Substitutions in a nanobody designed against yeast MTC2

The target is Maintenance of telomere capping protein 2 (MTC2) from Saccharomyces cerevisiae.

Target sequence: MGDHNLPDFQTCLKFSVTAKKSFLCMYRDSVSKEKLASSMPSTCDIQLKRAINDAYPGGGIKVTVLNSTTASLDSLATTHVKEFEIVIIPDINSLLQPDQAKLVKIMRDCTVAIEKAQSTRIFIGVVHWNNPVQPSGAAKDGDEAGKPAPKTRIFLPTSLRMGAWLKHKFWFACAPPYLDFESSTESSINTRANNSIGMAEEEKQEPESKRSIILNEEANLNDVFVGSTVRRYILDIMVHLRTHRLTYNAKAGGVYTNSLDDVVLLSRLIGLHSGKMFVSPSHVKEASRWYFPMHLELVQRSSMDSSLLYGSDPNLVDEMLEKLAKIKCEEVNEFENPLFLESLVVKNVLSKVVPPV

Starting nanobody, numbered sequentially along the chain: EVQLVESGGRLVRTGGSLRLSCAASGFTFSNYNMGWFRQAPGKEREVVAAISHRGISYWYADFVKGRFTISRDNAKNTVYLQMNSLKPEDTAVYYCAAEPYLERMEDHTYQHWGQGTQVTVSS

The predicted pose of the binder on its target:
């Protein structure tokens, strides 16, 4: 199990469409100059549209992309569509504070509209992130000159540059969709079109089946049993996260009261996806690994650098970072998870909180 | 060495137009949000306009409503302020400033400043 990996896009999309919840998609901002020269603003848009169309080929979902966000936010606030709409925000963490506040208001109004069964609009926020990892001195071993130097386990805080109010409008973060982008040349376009023709014939059988599965999952979701001891287990996890020594106590560690409802809902979806009509402690653990890392507020060096506290006690910050670095983990996927450190805190809490029998 | 160099400030008549430029060097320009600020003599410096590091999000102060346009060219490491329908109260020293787009929102501040360019609007 990839405890330190972001969940896959396809499963996250399916769960979010079924639950009518917005989610984040994490794109690493390390694109080479060759990719930048070819098609920088549309690359994630193309991937996400393709993955959504592959998941829901029969239509019924309108996909809208907000490329000129400031102007488009005003238009979005007044627009109402009858279809299930997915709005892609291709660079949500580049929004200035006034646009982030405007988006929070729009998303709140969309949540109310969903509750009143008036319309369904959910958001996919694309977060572009960068985690500059510095190789250690051990990278100078001469016999491995043909390989990238192994990355030392150094605590490197990753900024998402999203206000807490905006982050709370999204319930988890996922990896980008896996698509075959090695074939993005014009000859690959022709090959992809031919493969799409073959896939469309099989997917005619699959699209109807996939729609039926989605409708069955909505119908069955409320029937997934959640016992009172399982709900207490979720609350116990939340308390341990709020009081963890690495979480920022002034913001309750980022764990708010409404987290219970979201984790229960996600646990039901995970249970249902695994063929169960009940939530087990293992389903809660998985839901916790998806949900909490995106919401946790850890003590970070950058939040203290603008104050005299860093200048007054740099050894305390370094001691905390060393304790994080001593948490053992596998070297995985070249740190493709900007929430890696938050995921370690969740793993630590899950190892300490006793699940119910 | 980080440098922000404003240019384009001059004397113009009321109702005139002016384009300010700010050339950046010494840092990765595309990783920074840019802002224009102004300061009239005896007054506090105030934000005029801001633009995100990729140019997709922008903001304007109410006192320049519809008259000013901020833009950036990341290939040229330059941010611009197009000022139209100028008024005598727009007379000030205009400053270009940069802040990193990364970090938590509550931690960011404008860290790099230019020397300013004088704009004077005559009656």
């Amino acid at each position: 199990m990839g405890d330190h990996n972001l969940p896959d896009f396809q499963t996250c999309l399916k769960f979010s469409v079924t639950a009518k919840k917005s989610f984040l998609c994490m794109y690493r901002d390390s694109v080479s100059k060759e990719k930048l020269a070819s098609s920088m603003p549309s690359t994630c848009d193309i991937q996400l549209k393709r993955a959504i169309n592959d998941a829901y080929p029969g239509g019924g979902i309108k996909v809208t992309v907000l490329n000129s966000t400031t102007a488009s936010l005003d238009s979005l606030a007044t627009t109402h569509v009858k279809e299930f709409e997915i709005v892609i925000i291709p660079d949500i963490n580049s929004l200035l504070q006034p646009d982030q506040a405007k988006l929070v208001k729009i998303m709140r109004d969309c949540t109310v509209a969903i509750e009143k069964a008036q319309s369904t609009r959910i958001f996919i926020g694309v977060v572009h992130w960068n985690n500059p990892v510095q190789p250690s001195g051990a990278a100078k071993d001469g016999d491995e000159a043909g390989k990238p130097a192994p990355k030392t386990r150094i605590f490197l805080p990753t900024s998402l540059r999203m206000g807490a109010w905006l982050k709370h409008k999204f319930w988890f973060a996922c990896a980008p969709p896996y698509l075959d982008f090695e074939s993005s040349t014009e000859s690959s376009i022709n090959t992809r079109a031919n493969n799409s023709i073959g896939m469309a014939e099989e997917e005619k059988q699959e699209p109807e089946s996939k729609r039926s599965i989605i409708l069955n999952e909505e119908a069955n979701l409320n029937d997934v049993f959640v016992g009172s001891t399982v709900r207490r287990y979720i609350l116990d996890i939340m308390v341990h996260l709020r009081t963890h020594r690495l979480t920022y106590n002034a913001k309750a560690g980022g764990v708010y009261t409404n987290s219970l409802d979201d984790v229960v809902l996600l646990s039901r979806l995970i249970g249902l996806h695994s063929g169960k009509m009940f939530v087990s402690p293992s389903h809660v653990k998985e839901a916790s690994r998806w949900y909490f890392p995106m919401h946790l507020e850890l003590v970070q060096r950058s939040s203290m650098d603008s104050s005299l506290l860093y200048g007054s006690d740099p050894n305390l910050v370094d001691e905390m970072l060393e304790k994080l670095a001593k948490i053992k983990c596998e070297e995985v996927n070249e740190f493709e998870n900007p929430l890696f450190l938050e995921s370690l805190v969740v793993k630590n809490v899950l190892s300490k909180v006793v699940p119910p029998v | 060495e980080v440098q922000l160099v404003e240019s384009g400030g001059r004397l113009v008549r009321t109702g005139g137009s002016l384009r300010l430029s700010c050339a950046a060097s010494g840092f990765t320009f595309s990783n920074y949000n840019m802002g224009w600020f102004r300061q009239a003599p005896g007054k506090e410096r105030e934000v005029v306009a801001a633009i995100s590091h990729r140019g997709i999000s922008y903001w304007y102060a109410d006192f320049v409503k519809g008259r000013f346009t901020i833009s950036r060219d990341n290939a040229k490491n330059t941010v611009y302020l197009q000022m139209n329908s100028l008024k005598p109260e727009d007379t000030a020293v205009y400053y270009c400033a940069a802040e990193p787009y990364l970090e938590r929102m509550e931690d960011h501040t404008y860290q790099h400043w230019g020397q300013g360019t004088q704009v004077t609007v005559s009656s």

All structures and binding effects here are computed rather than measured, and may be mistaken.

The first mutant combines Y58M in CDR2 with R104Q and M105S in CDR3. In the starting nanobody, Tyr58 rests on target Thr70 and shares a backbone hydrogen bond with it, Arg104 lies near the like-charged target Lys251, and Met105 packs against target Gln97, Gln100, Arg161 and Met162. The mutant is expected to be a weaker binder, so the start remains the parent, the best design so far. No reliable pose emerges; lost packing at 58 or 105 may outweigh any relief of charge repulsion.

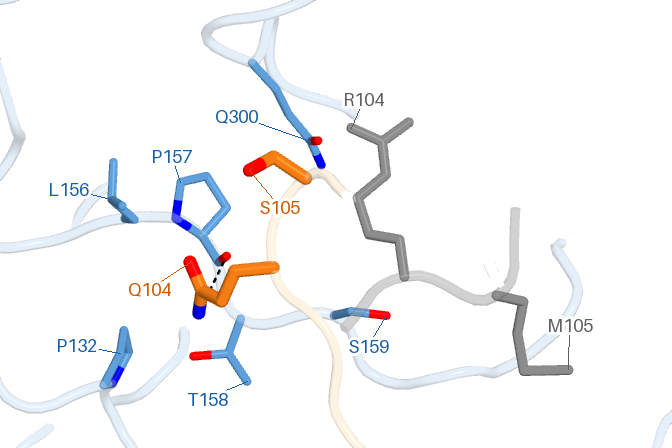
R104Q and M105S near target Leu156, Pro157 and Ser159, with the parent overlaid on the new pose, old side chains gray, new ones orange and target residues blue. Throughout, dashed lines are the polar contacts of just the one model drawn; the text goes by what most predictions agree on, which may be fewer bonds.

A50M, Y58K and M105K replace the same tyrosine and methionine, along with Ala50, which grazes target Leu96. This mutant is inferior by the score and cannot be placed with confidence. Putting charges at two packing positions may be costly, though the added bulk at 50 could also matter.

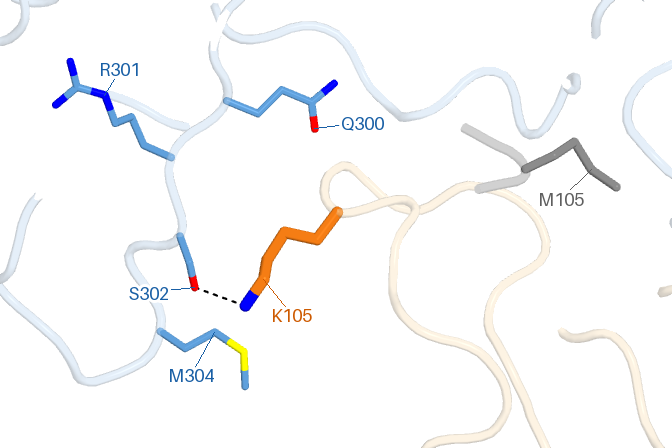
M105K near target Gln300, Arg301 and Met304, with the parent overlaid on the new pose.

The next mutant carries R54T, I56G and M105L. Arg54 forms salt bridges with target Asp29 and Asp91. Ile56 leans on that same Asp91 and pairs its backbone with target Thr69 and Thr70, while Met105 covers the patch around target Met162. The result is expected to be a stronger binder and becomes the parent. In its shifted pose, Thr54 and Leu105 have no steady partners, Gly56 keeps the backbone bond to target Thr70, and Pro100 gains one to target Arg161. Tyr101 takes over from His53 in packing against target Ser94. The smaller CDR2 side chains may let the nanobody settle differently, but no single substitution can be credited.

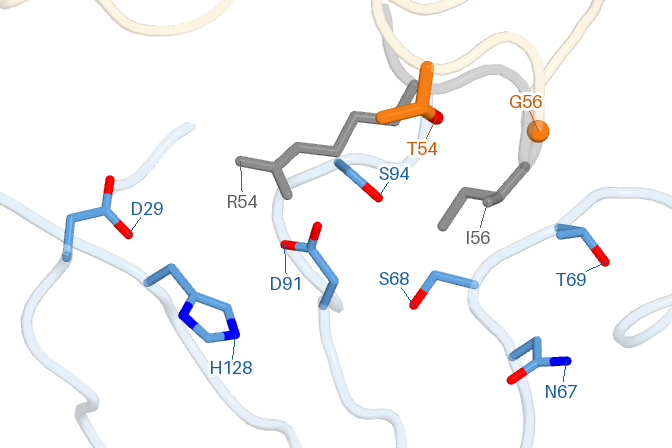
I56G and R54T near target Asp29, Thr69 and Asp91.

Y58H alone changes the ring that lies against target Thr70. A weaker binder is expected, and its pose is uncertain. The smaller, more polar histidine probably covers the threonine less well, in keeping with the mutants that carry methionine or lysine here.

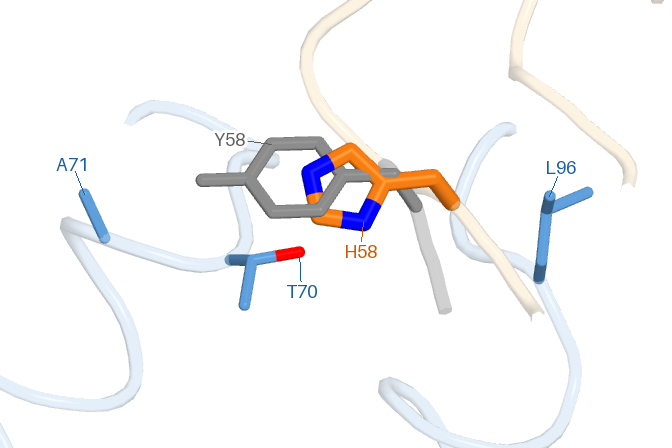
Y58H beside target Thr70, Ala71 and Leu96.

I51F enlarges a residue in light contact with target Leu96, while G56I restores isoleucine where the backbone bonds to target Thr70. By the score, the pair is far inferior to the parent. There is no dependable pose to explain this, although either larger side chain could crowd CDR2.

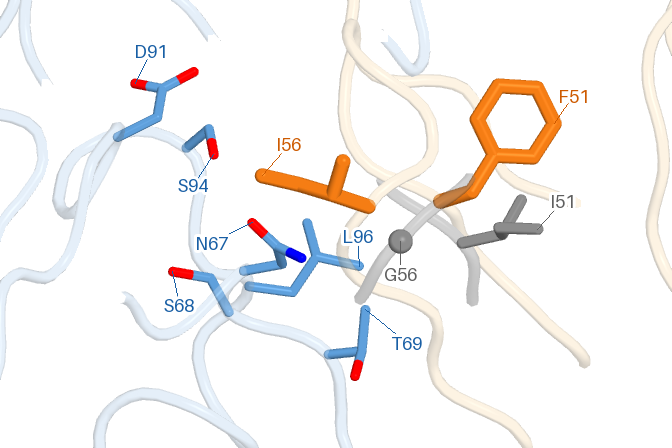
G56I and I51F near target Thr69, Asp91 and Leu96.

Pairing I51G with G56I instead removes the side chain that brushes target Leu96, with the same change beside target Thr70. This mutant is expected to be a much weaker binder, again without a trustworthy pose. Ile51 may support the loop's shape, or the shared isoleucine at 56 may fit this parent poorly.

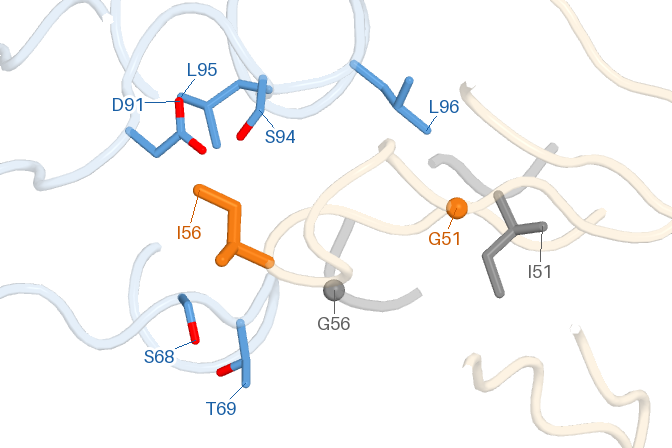
G56I and I51G near target Thr69, Ser94 and Leu96.

H53K replaces a histidine that only skims target Ser94. The mutant is about level by the score, and the parent stays. Lys53 packs against the serine but approaches the positive target Arg161. As the pose shifts, CDR2 gains contacts with target Thr69, Asp91 and Ser94, while the nanobody's Glu99 and Pro100 lose their bonds to target Arg161. The gains and losses appear to cancel.

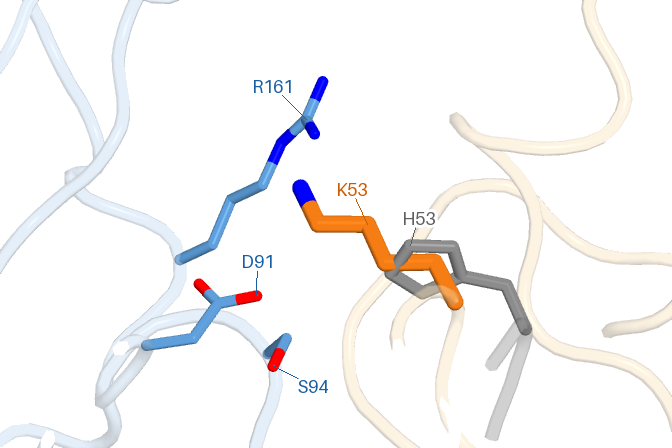
H53K among target Asp91, Ser94 and Arg161.

G56I is next combined with S57G. Gly56 bonds to the backbone of target Thr70, and Ser57 sits against target Leu95 while hydrogen bonding to target Asp99 and the Leu96 backbone. A much weaker binder is expected, with no well-defined pose. Losing the serine hydroxyl is a plausible cause, but all three mutants with G56I fall steeply, so the effects cannot be separated.

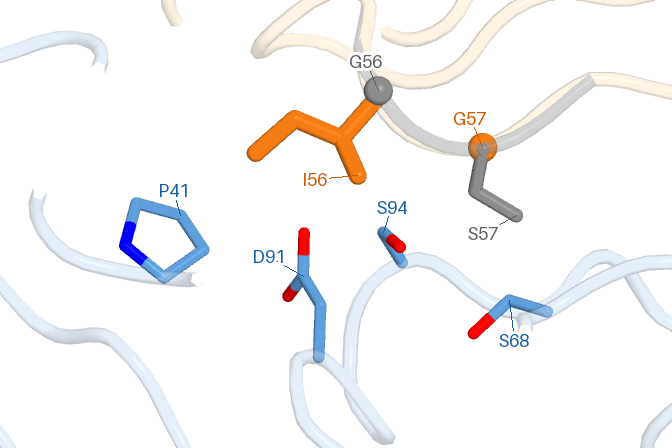
S57G and G56I near target Ser68, Asp91 and Ser94, with the parent overlaid on the new pose.

H53Y puts a larger ring in place of the histidine at the edge of target Ser94. It is slightly superior by the score and is carried forward. The pose adjusts, and Tyr53 packs against the serine. Tyrosine likely supplies the contact that lysine does, without bringing a positive charge toward target Arg161.

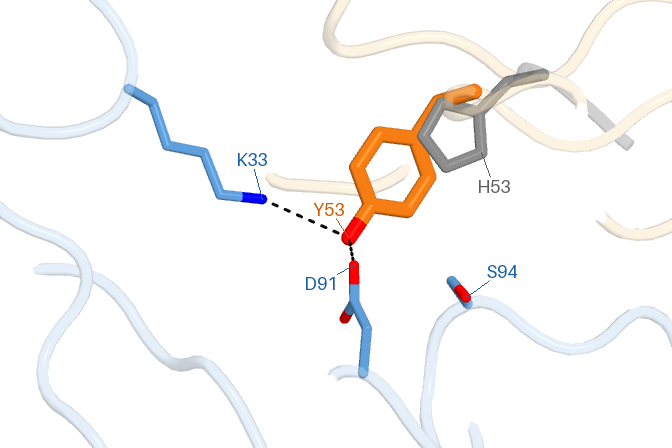
H53Y with target Lys33, Asp91 and Ser94.

E103A trims a CDR3 glutamate that has no consistent target contact in this parent. The mutant is expected to be a weaker binder. Ala103 just reaches target Ser159 and Arg161, and in the altered pose Tyr101 gains contacts with target Asp29 and His128. However, Tyr58 loses its backbone hydrogen bond to target Thr70, which may cost more than those contacts return.

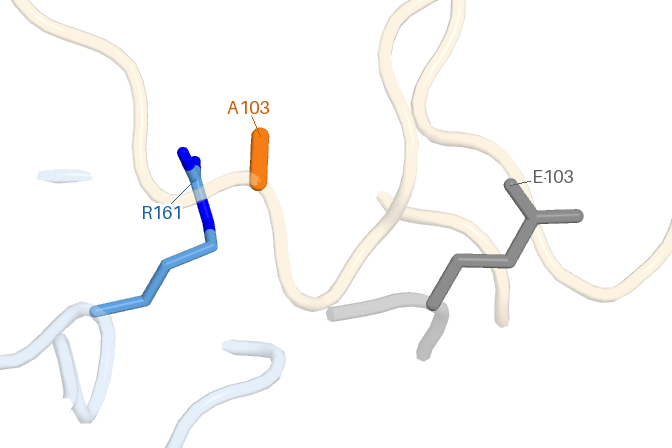
E103A near target Arg161, with the parent overlaid on the new pose.

E103G and R104S remove two neighboring charges, neither of which engages the target steadily in the parent. This mutant is far superior by the score and becomes the new parent. Gly103 forms a backbone-to-backbone hydrogen bond with target Gln97, which Ser104 touches lightly. With the change in pose, Asn31 gains a backbone hydrogen bond to target Arg161, Tyr53 packs against that arginine, and Thr54 meets target Ser94. Since alanine at 103 does not help, removing the negative charge seems insufficient. Glycine's flexibility may let the backbone reach the target, and the loss of Arg104 may contribute too.

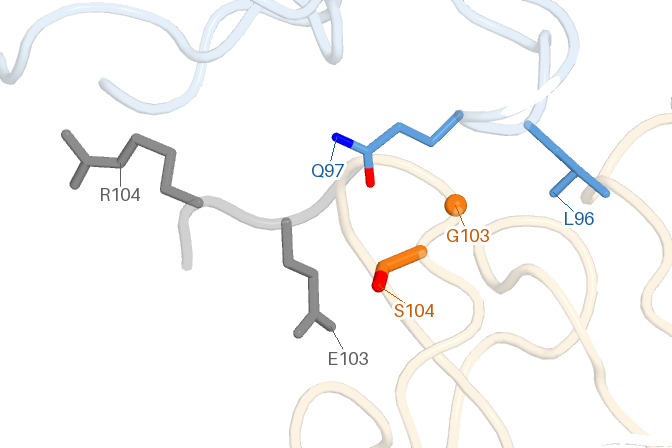
R104S and E103G beside target Leu96 and Gln97, with the previous parent overlaid on the new pose.

S104R and L105K place positive charges where Ser104 grazes target Gln97 and Leu105 now rests on target Pro98. The expected result is a much weaker binder. Arg104 hydrogen bonds to target Gln134 and contacts target Leu156, but sits close to target Lys140. Lys105 lies against target Pro157, Ser159 and Gln300, with a backbone bond to the proline. Meanwhile Asn31 and Tyr53 let go of target Arg161, and Asn33 leaves target Leu96. The long, charged side chains seem to favor a different pose at the expense of the central contacts.

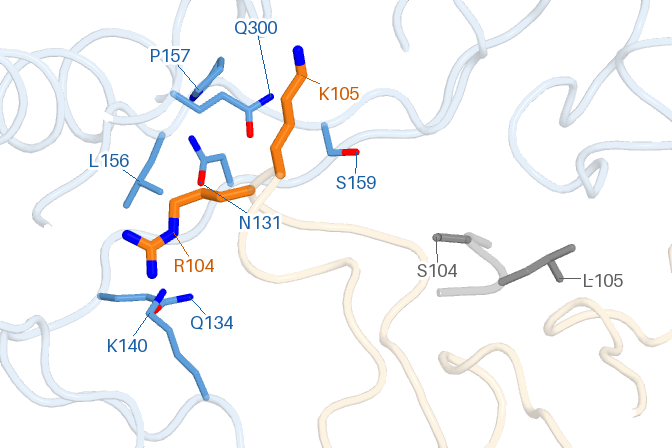
S104R and L105K near target Gln134, Lys140 and Pro157, with the parent overlaid on the new pose.

S52W swaps a small serine, packed against target Leu96, for the largest side chain. The mutant is far inferior by the score and has no reliable placement. There is probably no room for an indole ring where CDR2 lies so close to the target loop.

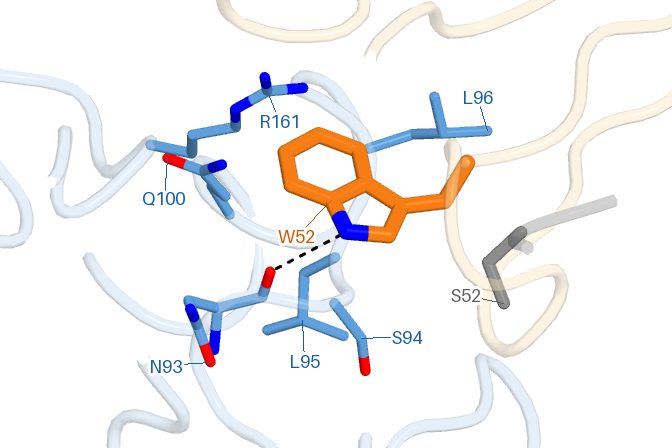
S52W among target Ser94, Leu96, Gln100 and Arg161.

N31Y, Y53Q and G56L change CDR1 and CDR2 together. In the parent, Asn31 has a backbone bond to target Arg161, Tyr53 contacts target Ser94 and Arg161, and Gly56 pairs with the backbone of target Thr70. Predicted binding is about unchanged, and the parent is kept. The pose moves: Tyr31 meets target Leu36, Asn130 and Val133, hydrogen bonding to the asparagine, Gln53 retains only target Ser94, and Leu56 reaches target Met40 and Asp91. New packing apparently offsets the lost contacts, so position 56 can hold a larger residue in some settings.

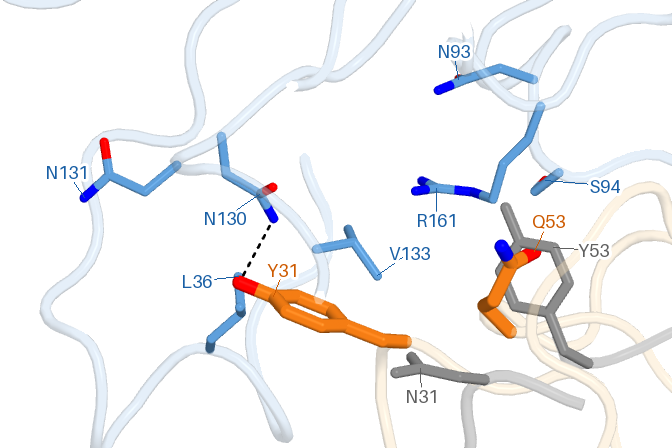
N31Y and Y53Q near target Leu36, Ser94, Asn130 and Arg161.

The best design overall carries H53Y, R54T, I56G, E103G, R104S and M105L. It is expected to be a much stronger binder than the start, and its interface is modelled with confidence.

Final sequence: EVQLVESGGRLVRTGGSLRLSCAASGFTFSNYNMGWFRQAPGKEREVVAAISYTGGSYWYADFVKGRFTISRDNAKNTVYLQMNSLKPEDTAVYYCAAEPYLGSLEDHTYQHWGQGTQVTVSS

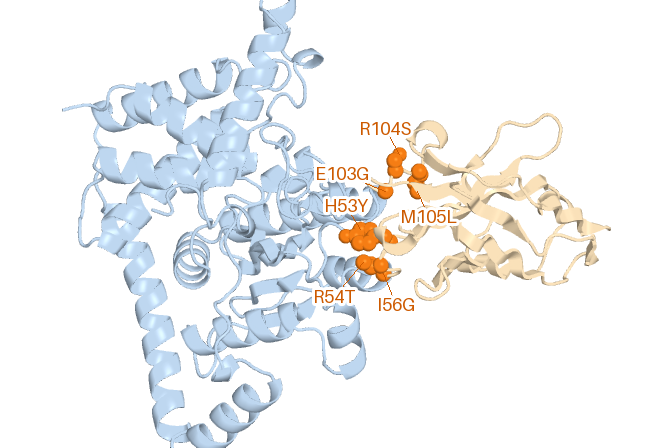
The final complex, with the target pale blue, the nanobody pale orange and side chains that differ from the start as orange spheres.

The predictions favor a binder that fits closely along target Ser94 to Asp99 and also holds target Thr70 and Arg161. CDR2 carries much of this interface. Small serines at 52 and 57 sit against target Leu96 and Leu95, with Ser57 also bonding to target Asp99. Gly56 and Tyr58 make backbone hydrogen bonds with target Thr70, and the uncharged Tyr53 and Thr54 cover target Ser94. In CDR1, Asn31 holds target Arg161 and Asn33 touches target Leu96. In CDR3, the favored combination is a flexible Gly103 and a small Ser104 beside target Gln97, flanked by hydrophobic Leu102 on target Arg161 and Met162 and Leu105 on target Pro98.

The predictions argue against tryptophan at 52, replacing Tyr58, and alanine alone at 103. On the evidence of combined substitutions only, they also disfavor positive charges at 104 and 105, and isoleucine at 56 alongside changes to Ile51 or Ser57.